# Designing a nanobody against Christensenella CheW

Target, CheW (positive regulator of CheA protein activity), possibly a single domain: MDEQEMKQENEAENKEKYLTFFINGQCYGIPIALVIEIIGMQDVAEVPEFPPYLKGVINLRGLIIPLIDVNLRVGYEEKEYTDKTCVIVVNVNDMEIGLIVDEVNEVLDIDKSTINPPPHSTGAQADQYINGIAVQENKLILLMSCEKVIGDQDFE

Starting nanobody (VHH): QVQLVESGGGLVQPGGSLRLSCAASGITYGIPTTGWYRQAPGKQRELVARSLLGIFTRYADSVKGRFTISRDNDKSTVYLQMNSLKPEDTAVYYCNIEELPSPSGELAESWGQGTQVTVSS

A model of the two together, with the target as the first chain:
């Protein structure tokens, strides 16, 4: 293996693939390794007496999946769903959960060394749900923590 | 046809513990939501604990930290562990489940007959 091939392998190993998507006009990303599949918006069976961002459940080929409206979860107002609205089905700690997002964008390779810590001074509620910031070609990408979006599983 | 049978109620002194069980039969597609409610004499039925797929839970403020909802999917059984019991916890406790009987349907709700819990000083 020559030096050029080793450098290319090392650069690829320092990068991680992210699925990017939009929430209220802002670009977010999650590691694609967490993503099981992406589907269009489904009819939701509502579940009473849970927070509004838990929109309910769907039956996906015999598997019952809870859905989180990410706009509501991170503190934005509820949006009307469109033909671009998607459900990103993720597996986090052996939990399969659907994330309702405004639109899926693209898969990007993000260099782990270029990820900056999230800002703490904006005061925006959405900042609580990110674990990093990447800038790629002058575009800001907020790296969302699926664990924080799911949050405390015991509600007060 | 879904049937729910609660057990584990009884008389206990303040500070004591009880574990309620709710055995479900006739389940076809699994149980996305499970819950416990209670009704004291002269009061309306109120939520005690509710679980969505065993992933998300909600407790009434009056029981948080003392009660724990759990489930055993293999036995189709829902539990309520009640610790540090108080006289105000005295009520009939009802098991509730909701089943999703079809991909496009609404949840179908089922209730147990109730089990009495009495906490006497």
């Amino acid at each position: 293996m020559d030096e050029q091939e080793m450098k290319q392998e090392n650069e690829a190993e320092n990068k991680e693939k992210y699925l990017t998507f939009f929430i209220n006009g802002q670009c977010y990303g999650i590691p694609i390794a967490l993503v099981i599949e992406i589907i269009g918006m489904q009819d939701v069976a509502e579940v009473p007496e849970f927070p509004p961002y838990l929109k309910g459940v769907i039956n996906l080929r015999g598997l019952i999946i809870p859905l989180i409206d990410v706009n509501l979860r991170v503190g934005y107002e509820e949006k009307e769903y469109t033909d671009k609205t998607c459900v990103i089905v993720v597996n986090v700690n052996d939990m399969e959960i659907g994330l309702i997002v405004d639109e899926v964008n693209e898969v990007l390779d993000i260099d782990k060394s270029t990820i900056n810590p999230p800002p703490h001074s904006t005061g925006a509620q959405a900042d609580q749900y990110i674990n990093g910031i990447a800038v790629q070609e002058n575009k800001l990408i907020l790296l969302m923590s699926c664990e924080k979006v799911i949050g405390d599983q015991d509600f007060e | 046809q879904v049937q729910l049978v609660e057990s584990g109620g009884g008389l206990v002194q303040p500070g004591g513990s009880l574990r309620l069980s709710c055995a479900a039969s006739g389940i076809t597609y699994g149980i996305p939501t499970t819950g416990w409610y209670r009704q004291a004499p002269g009061k309306q039925r109120e939520l005690v604990a509710r679980s969505l797929l065993g992933i998300f839970t909600r407790y009434a403020d009056s029981v948080k930290g003392r009660f724990t909802i759990s489930r055993d999917n293999d036995k189709s059984t829902v539990y309520l562990q009640m610790n540090s019991l108080k006289p105000e916890d005295t009520a009939v406790y009802y098991c509730n489940i909701e089943e999703l009987p079809s991909p496009s349907g609404e949840l179908a709700e089922s209730w147990g007959q109730g089990t009495q819990v009495t906490v006497s000083s």

The site combines strand residues of the target, including Val57, Asn59, Ile64 and Pro66, with the loop from Asp43 to Phe50 and the C-terminal stretch from Ile150 to Glu156. Numbering runs sequentially along each chain and follows no antibody scheme. All structures and outcomes here are computed, and none is measured. Every mutation is in the nanobody.

## Step 1

Serine 51 to isoleucine in CDR2 comes with serine 102 to valine and glycine 105 to alanine in CDR3. Ser51 grazes target Phe50, Gly105 grazes target Ala45, and Ser102 has no steady partner.

The modelled interaction gets stronger, and all three carry forward. Ala105 packs against target Asp43, Val102 brushes Asn59, and Ile51 still only skims Phe50. Nanobody Leu47, Arg50 and Arg58 also gain packing around target Glu49 and Phe50. Small additions at the rim may help, but no mutation is isolated.

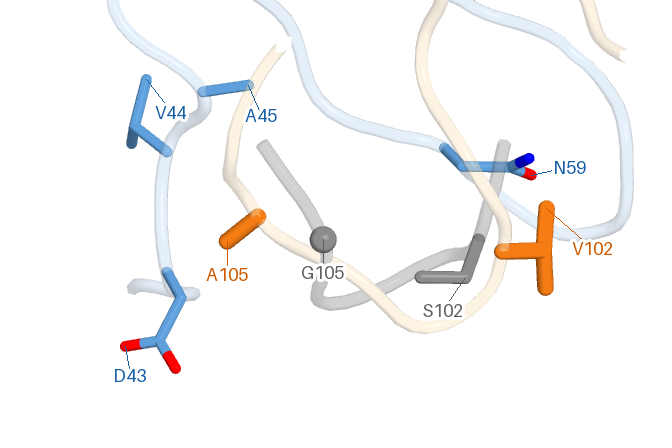
Glycine 105 to alanine and serine 102 to valine near target Asp43, Ala45 and Asn59, with old side chains gray, new ones orange and target residues blue. Each close-up shows one of several predicted models, with close polar atoms joined by dashes; some don't hold up in repeat predictions, and the text doesn't count them.

## Step 2

The mutations are leucine 52 to methionine and leucine 100 to tryptophan. Leu52 rests on target Val47 and Phe50, and Leu100 on Asn59 and Ile64.

The variant is predicted to bind much more weakly than the best design so far and is dropped. It has no reliable pose, so the contacts offer no explanation.

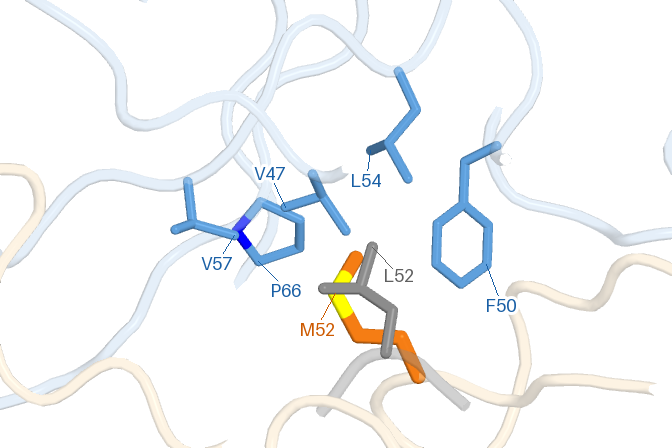
Leucine 52 to methionine beside target Val47, Phe50 and Pro66.

## Step 3

This step changes tyrosine 59 to proline, leucine 100 to isoleucine and alanine 105 to serine. Tyr59 skims target Phe155 and Glu156, Leu100 lies against Asn59 and Ile64, and Ala105 against Asp43.

The combination is expected to hurt and is not kept. Pro59 packs on target Phe155, but Ile100 retains only Ile64, and Ser105 just brushes Ala45. Nanobody Pro32 loses target Ile64, while Phe56 trades target Phe50 for Ile97. Proline, which lacks a backbone NH, may disturb the strand following CDR2.

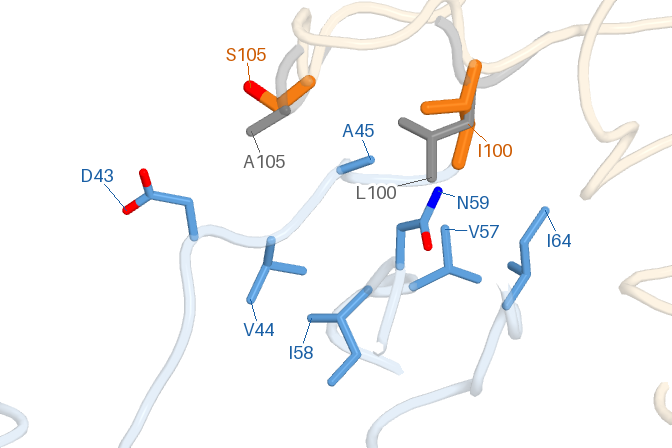
Leucine 100 to isoleucine and alanine 105 to serine near target Asp43, Ala45, Asn59 and Ile64.

## Step 4

Proline 32 to valine, in CDR1, is paired with alanine 105 to serine. Pro32 sits on target Val57 and Ile64, and Ala105 on Asp43.

This design is predicted to bind more tightly and becomes the best so far. Val32 keeps both hydrophobic partners, Ser105 lightly touches target Asp43 to Ala45, and Leu100 gains Ala45. Valine may suit this patch while freeing the backbone from proline's ring. Ser105 also appears in step 3, so its own effect is unclear.

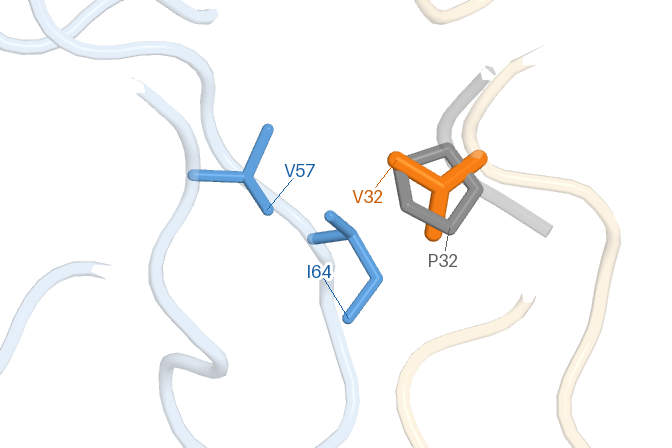
Proline 32 to valine beside target Val57 and Ile64.

## Step 5

Here the changes are valine 32 to arginine and leucine 107 to isoleucine. Val32 contacts target Val57 and Ile64, while Leu107 contacts Ala45 and Val47.

The modelled interaction gets far weaker, with no dependable pose, and both are discarded. A long, charged arginine plausibly clashes with the hydrophobic patch, although Ile107 may contribute.

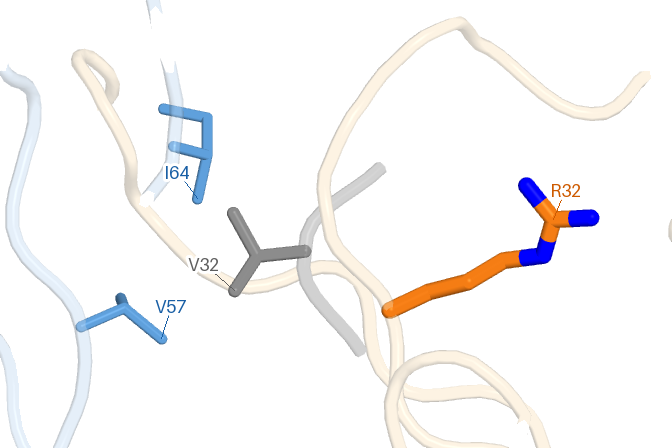
Valine 32 to arginine beside target Val57 and Ile64.

## Step 6

Threonine 33 to tryptophan accompanies leucine 52 to methionine, phenylalanine 56 to threonine and arginine 58 to phenylalanine. Thr33 grazes target Val47, and Leu52 packs on Val47 and Phe50. Phe56 nestles among target Phe50, Leu54, Pro66, Ile150, Gln153 and Phe155. Arg58 hydrogen-bonds to the target's Glu49 backbone and lies along Glu49, Phe50 and Phe155.

The set is expected to hurt badly and is rejected. No convincing pose emerges. Removing both a well-enclosed ring and a hydrogen-bond donor is a likely cause.

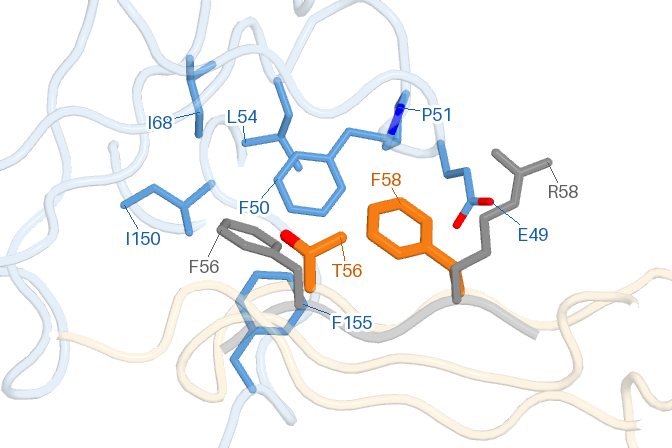
Phenylalanine 56 to threonine and arginine 58 to phenylalanine near target Glu49, Phe50, Ile150 and Phe155.

## Step 7

The mutations are glycine 30 to aspartate, threonine 33 to alanine, isoleucine 51 to serine and glutamate 98 to glycine. Gly30 and Glu98 have no steady target contact, Thr33 skims target Val47, and Ile51 skims Phe50.

Together they are expected to help, and all enter the best design so far. Asp30 packs against target Ile64, and Arg58 gains a salt bridge to Glu49. The other mutated positions remain peripheral. Leu100 loosens from target Ala45 and Ile64, and Tyr59 loses a backbone hydrogen bond to Phe155. The gains apparently outweigh these losses, and removing Glu98 might ease repulsion from the acidic target.

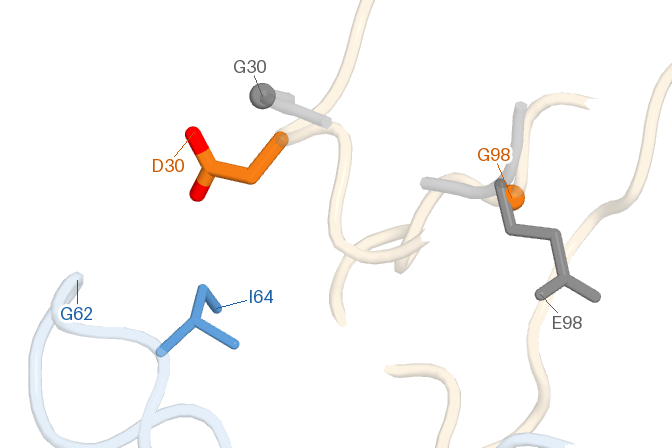
Glycine 30 to aspartate and glutamate 98 to glycine, with target Gly62 and Ile64.

## Step 8

Valine 102 to serine is combined with leucine 107 to tyrosine. Val102 brushes target Asn59, and Leu107 rests on Val47.

The variant is predicted to bind more weakly and is set aside. Tyr107 reaches target Pro48 as well as Val47, but Ser102 has no steady partner. Val32 loses target Val57, and Phe56 loses Phe50 and Gln153. The larger ring may nudge the nanobody off its central contacts.

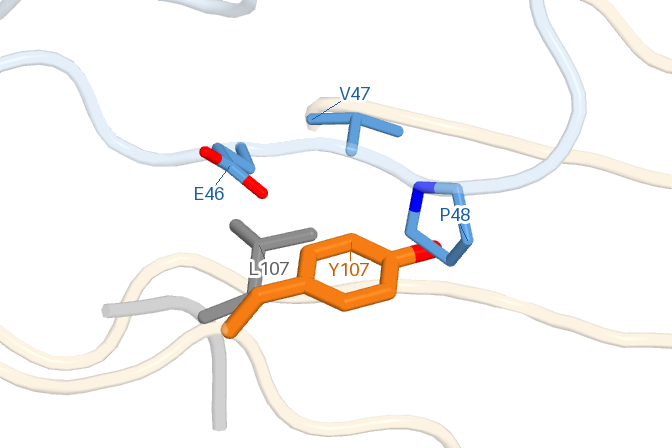
Leucine 107 to tyrosine near target Glu46, Val47 and Pro48.

## Step 9

This step takes leucine 52 to proline, arginine 58 to leucine, valine 102 to isoleucine and glutamate 106 to glutamine. Leu52 packs on target Val47 and Phe50, and Arg58 forms a salt bridge and hydrogen bond with Glu49. Val102 and Glu106 graze target Asn59 and Ala45, respectively.

The modelled interaction weakens sharply, no pose is trustworthy, and nothing is kept. Proline could distort CDR2, and leucine cannot reproduce arginine's polar bonds.

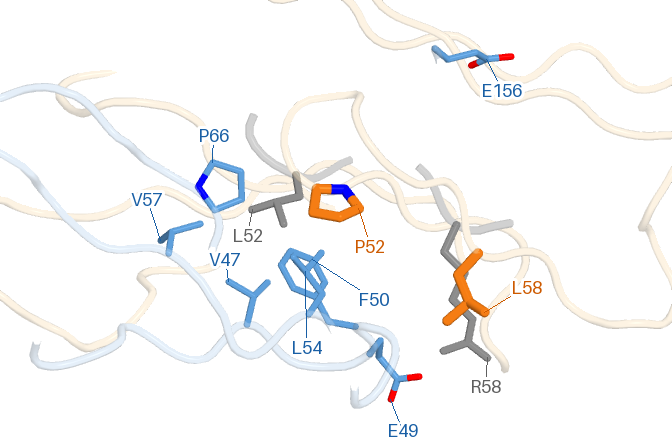
Arginine 58 to leucine and leucine 52 to proline near target Val47, Glu49 and Phe50.

## Step 10

Arginine 50 to histidine comes with isoleucine 55 to glutamine. Arg50 hydrogen-bonds to the target's Pro48 backbone and packs on Glu49 and Phe50. Ile55 touches target Met95.

The pair is expected to hurt greatly and is dropped, again without a reliable pose. Histidine may be too short to reach the backbone, and glutamine is a more polar partner for methionine.

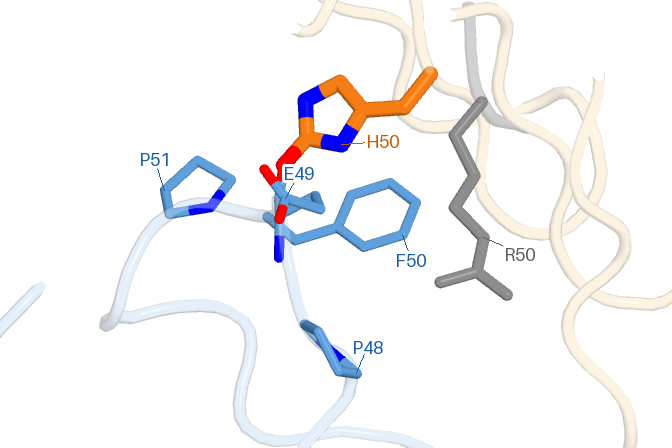
Arginine 50 to histidine near target Pro48, Glu49 and Phe50.

## Step 11

The changes are valine 32 to threonine and leucine 107 to glutamine. Val32 lies on target Val57 and Ile64, and Leu107 on Val47.

This variant is predicted to bind far more weakly and is discarded. Thr32 only skims its partners, and Gln107 leaves target Val47 to graze Glu46. Arg58 loses its salt bridge, and Ser105 its packing on target Asp43. Polar groups probably suit these hydrophobic spots poorly, even at similar size.

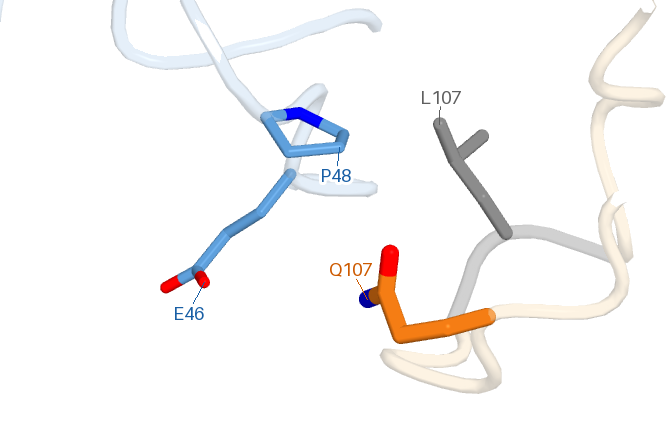
Leucine 107 to glutamine near target Glu46 and Pro48, with the old nanobody laid onto the new pose.

## Step 12

Leucine 52 to phenylalanine joins leucine 100 to tryptophan. Leu52 contacts target Val47 and Phe50, while Leu100 lightly touches Ala45, Val57, Asn59 and Ile64.

The modelled interaction gets much weaker, so both leucines stay. Phe52 extends to target Leu54, Gly56, Val57 and Pro66, and Trp100 covers Val57 to Asn59 and Ile64. Nanobody Ile55 and Phe56 gain packing too. Arg50 gains a salt bridge to target Glu49 but loses its Pro48 hydrogen bond, while Val32 loses Val57 and Leu47 loses Glu49. The bulky rings may make their contacts by displacing better ones.

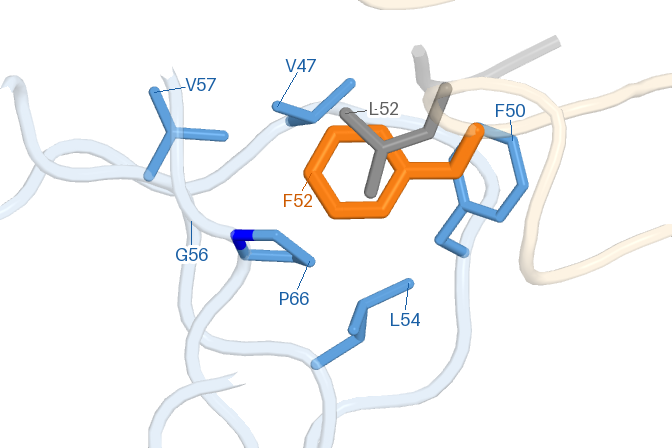
Leucine 52 to phenylalanine among target Val47, Phe50, Leu54, Val57 and Pro66.

## Step 13

The mutations are leucine 52 to arginine, phenylalanine 56 to leucine, tyrosine 59 to valine and leucine 100 to alanine. Leu52 rests on target Val47 and Phe50, and Phe56 fills the hollow lined by Phe50, Leu54, Pro66, Ile97, Ile150, Gln153 and Phe155. Tyr59 and Leu100 touch the target only lightly.

They are expected to hurt severely and are rejected. With no credible pose, one can only suspect the charge on a hydrophobic surface and an underfilled hollow.

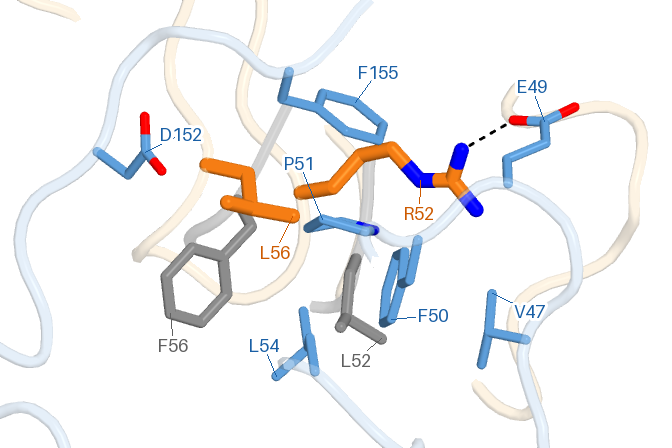
Phenylalanine 56 to leucine and leucine 52 to arginine near target Val47, Phe50, Leu54 and Phe155.

## Step 14

Valine 32 to isoleucine comes with leucine 53 to tyrosine, arginine 58 to leucine and leucine 107 to aspartate. Val32 packs on target Val57 and Ile64, Leu53 on Ile64 and Pro66, and Leu107 on Val47. Arg58 bonds to target Glu49.

The design is predicted to bind much more weakly and is dropped. The pose shifts: Ile32 keeps only target Ile64, Tyr53 merely grazes it, and Asp107 has no steady contact. Leu58 packs on target Phe50 and Pro51 without the bonds to Glu49. Losing several anchors probably lets the nanobody slide.

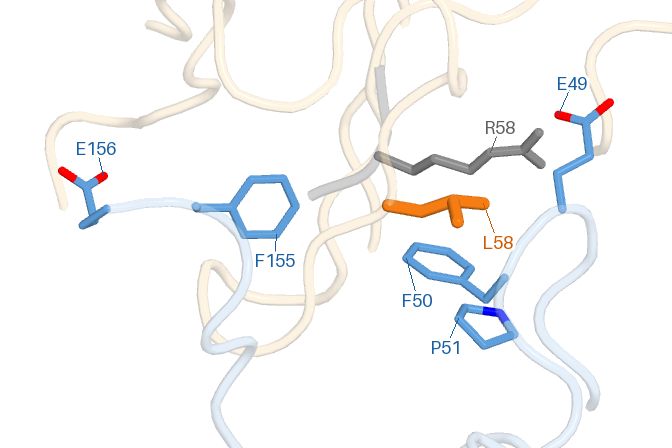
Arginine 58 to leucine near target Glu49, Phe50, Pro51 and Phe155.

## Step 15

This step changes serine 51 to tyrosine, leucine 53 to phenylalanine, leucine 100 to isoleucine and leucine 107 to phenylalanine. Ser51 skims target Phe50, Leu53 lies on Ile64 and Pro66, Leu100 brushes the patch around Val57, and Leu107 rests on Val47.

The modelled interaction gets far weaker, and none is kept. Tyr51 has no steady partner, Phe53 trades target Ile64 for Val57, Ile100 packs on Val57 and Ile64, and Phe107 adds Pro48. Meanwhile, Val32 loses target Val57, Arg50 loses Glu49 and Leu52 loses Val47. Added bulk again seems to displace existing packing.

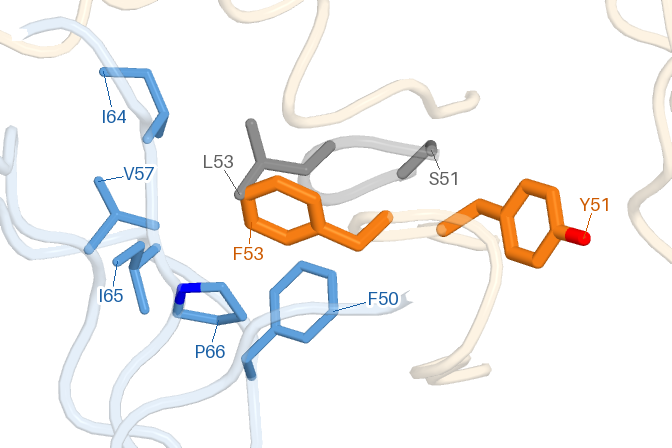
Leucine 53 to phenylalanine and serine 51 to tyrosine near target Phe50, Val57, Ile64 and Pro66.

## What CheW wants from a binder

The best design overall comes from step 7. It has a confidently modelled interface and is predicted to bind far more tightly than the start. It carries Asp30, Val32, Ala33, Gly98, Val102 and Ser105, with position 51 back to serine.

Final nanobody: QVQLVESGGGLVQPGGSLRLSCAASGITYDIVATGWYRQAPGKQRELVARSLLGIFTRYADSVKGRFTISRDNDKSTVYLQMNSLKPEDTAVYYCNIGELPVPSSELAESWGQGTQVTVSS

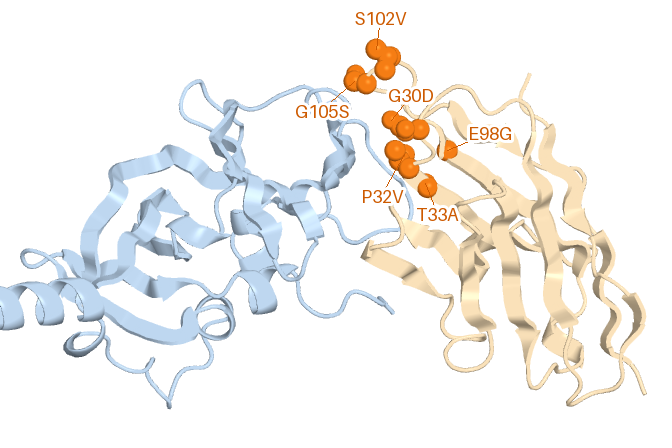
The final complex, with the target pale blue, the nanobody pale orange and side chains that differ from the start as orange spheres.

Mutations always come in groups, so preferences at single positions are inferences. The predictions favor keeping the CDR2 core: Phe56 in the hollow near target Ile150 and Phe155, Leu52 on Val47 and Phe50, Leu53 on Ile64 and Pro66, and Ile55 on Met95. Nanobody Thr57 pairs its backbone with target Gln153 and Phe155. Long, positive side chains at 50 and 58 reach the target's Pro48 and Glu49 backbone, with Arg58 and framework Tyr37 also bonding to Glu49.

Around this core, the predictions favor valine at 32 against target Val57 and Ile64, leucine at 107 against Val47, and modest changes at loosely engaged positions. They disfavor polar or charged residues on the hydrophobic patches, replacing either arginine, and larger rings at 52, 53, 100 or 107, even when those rings touch more of the target.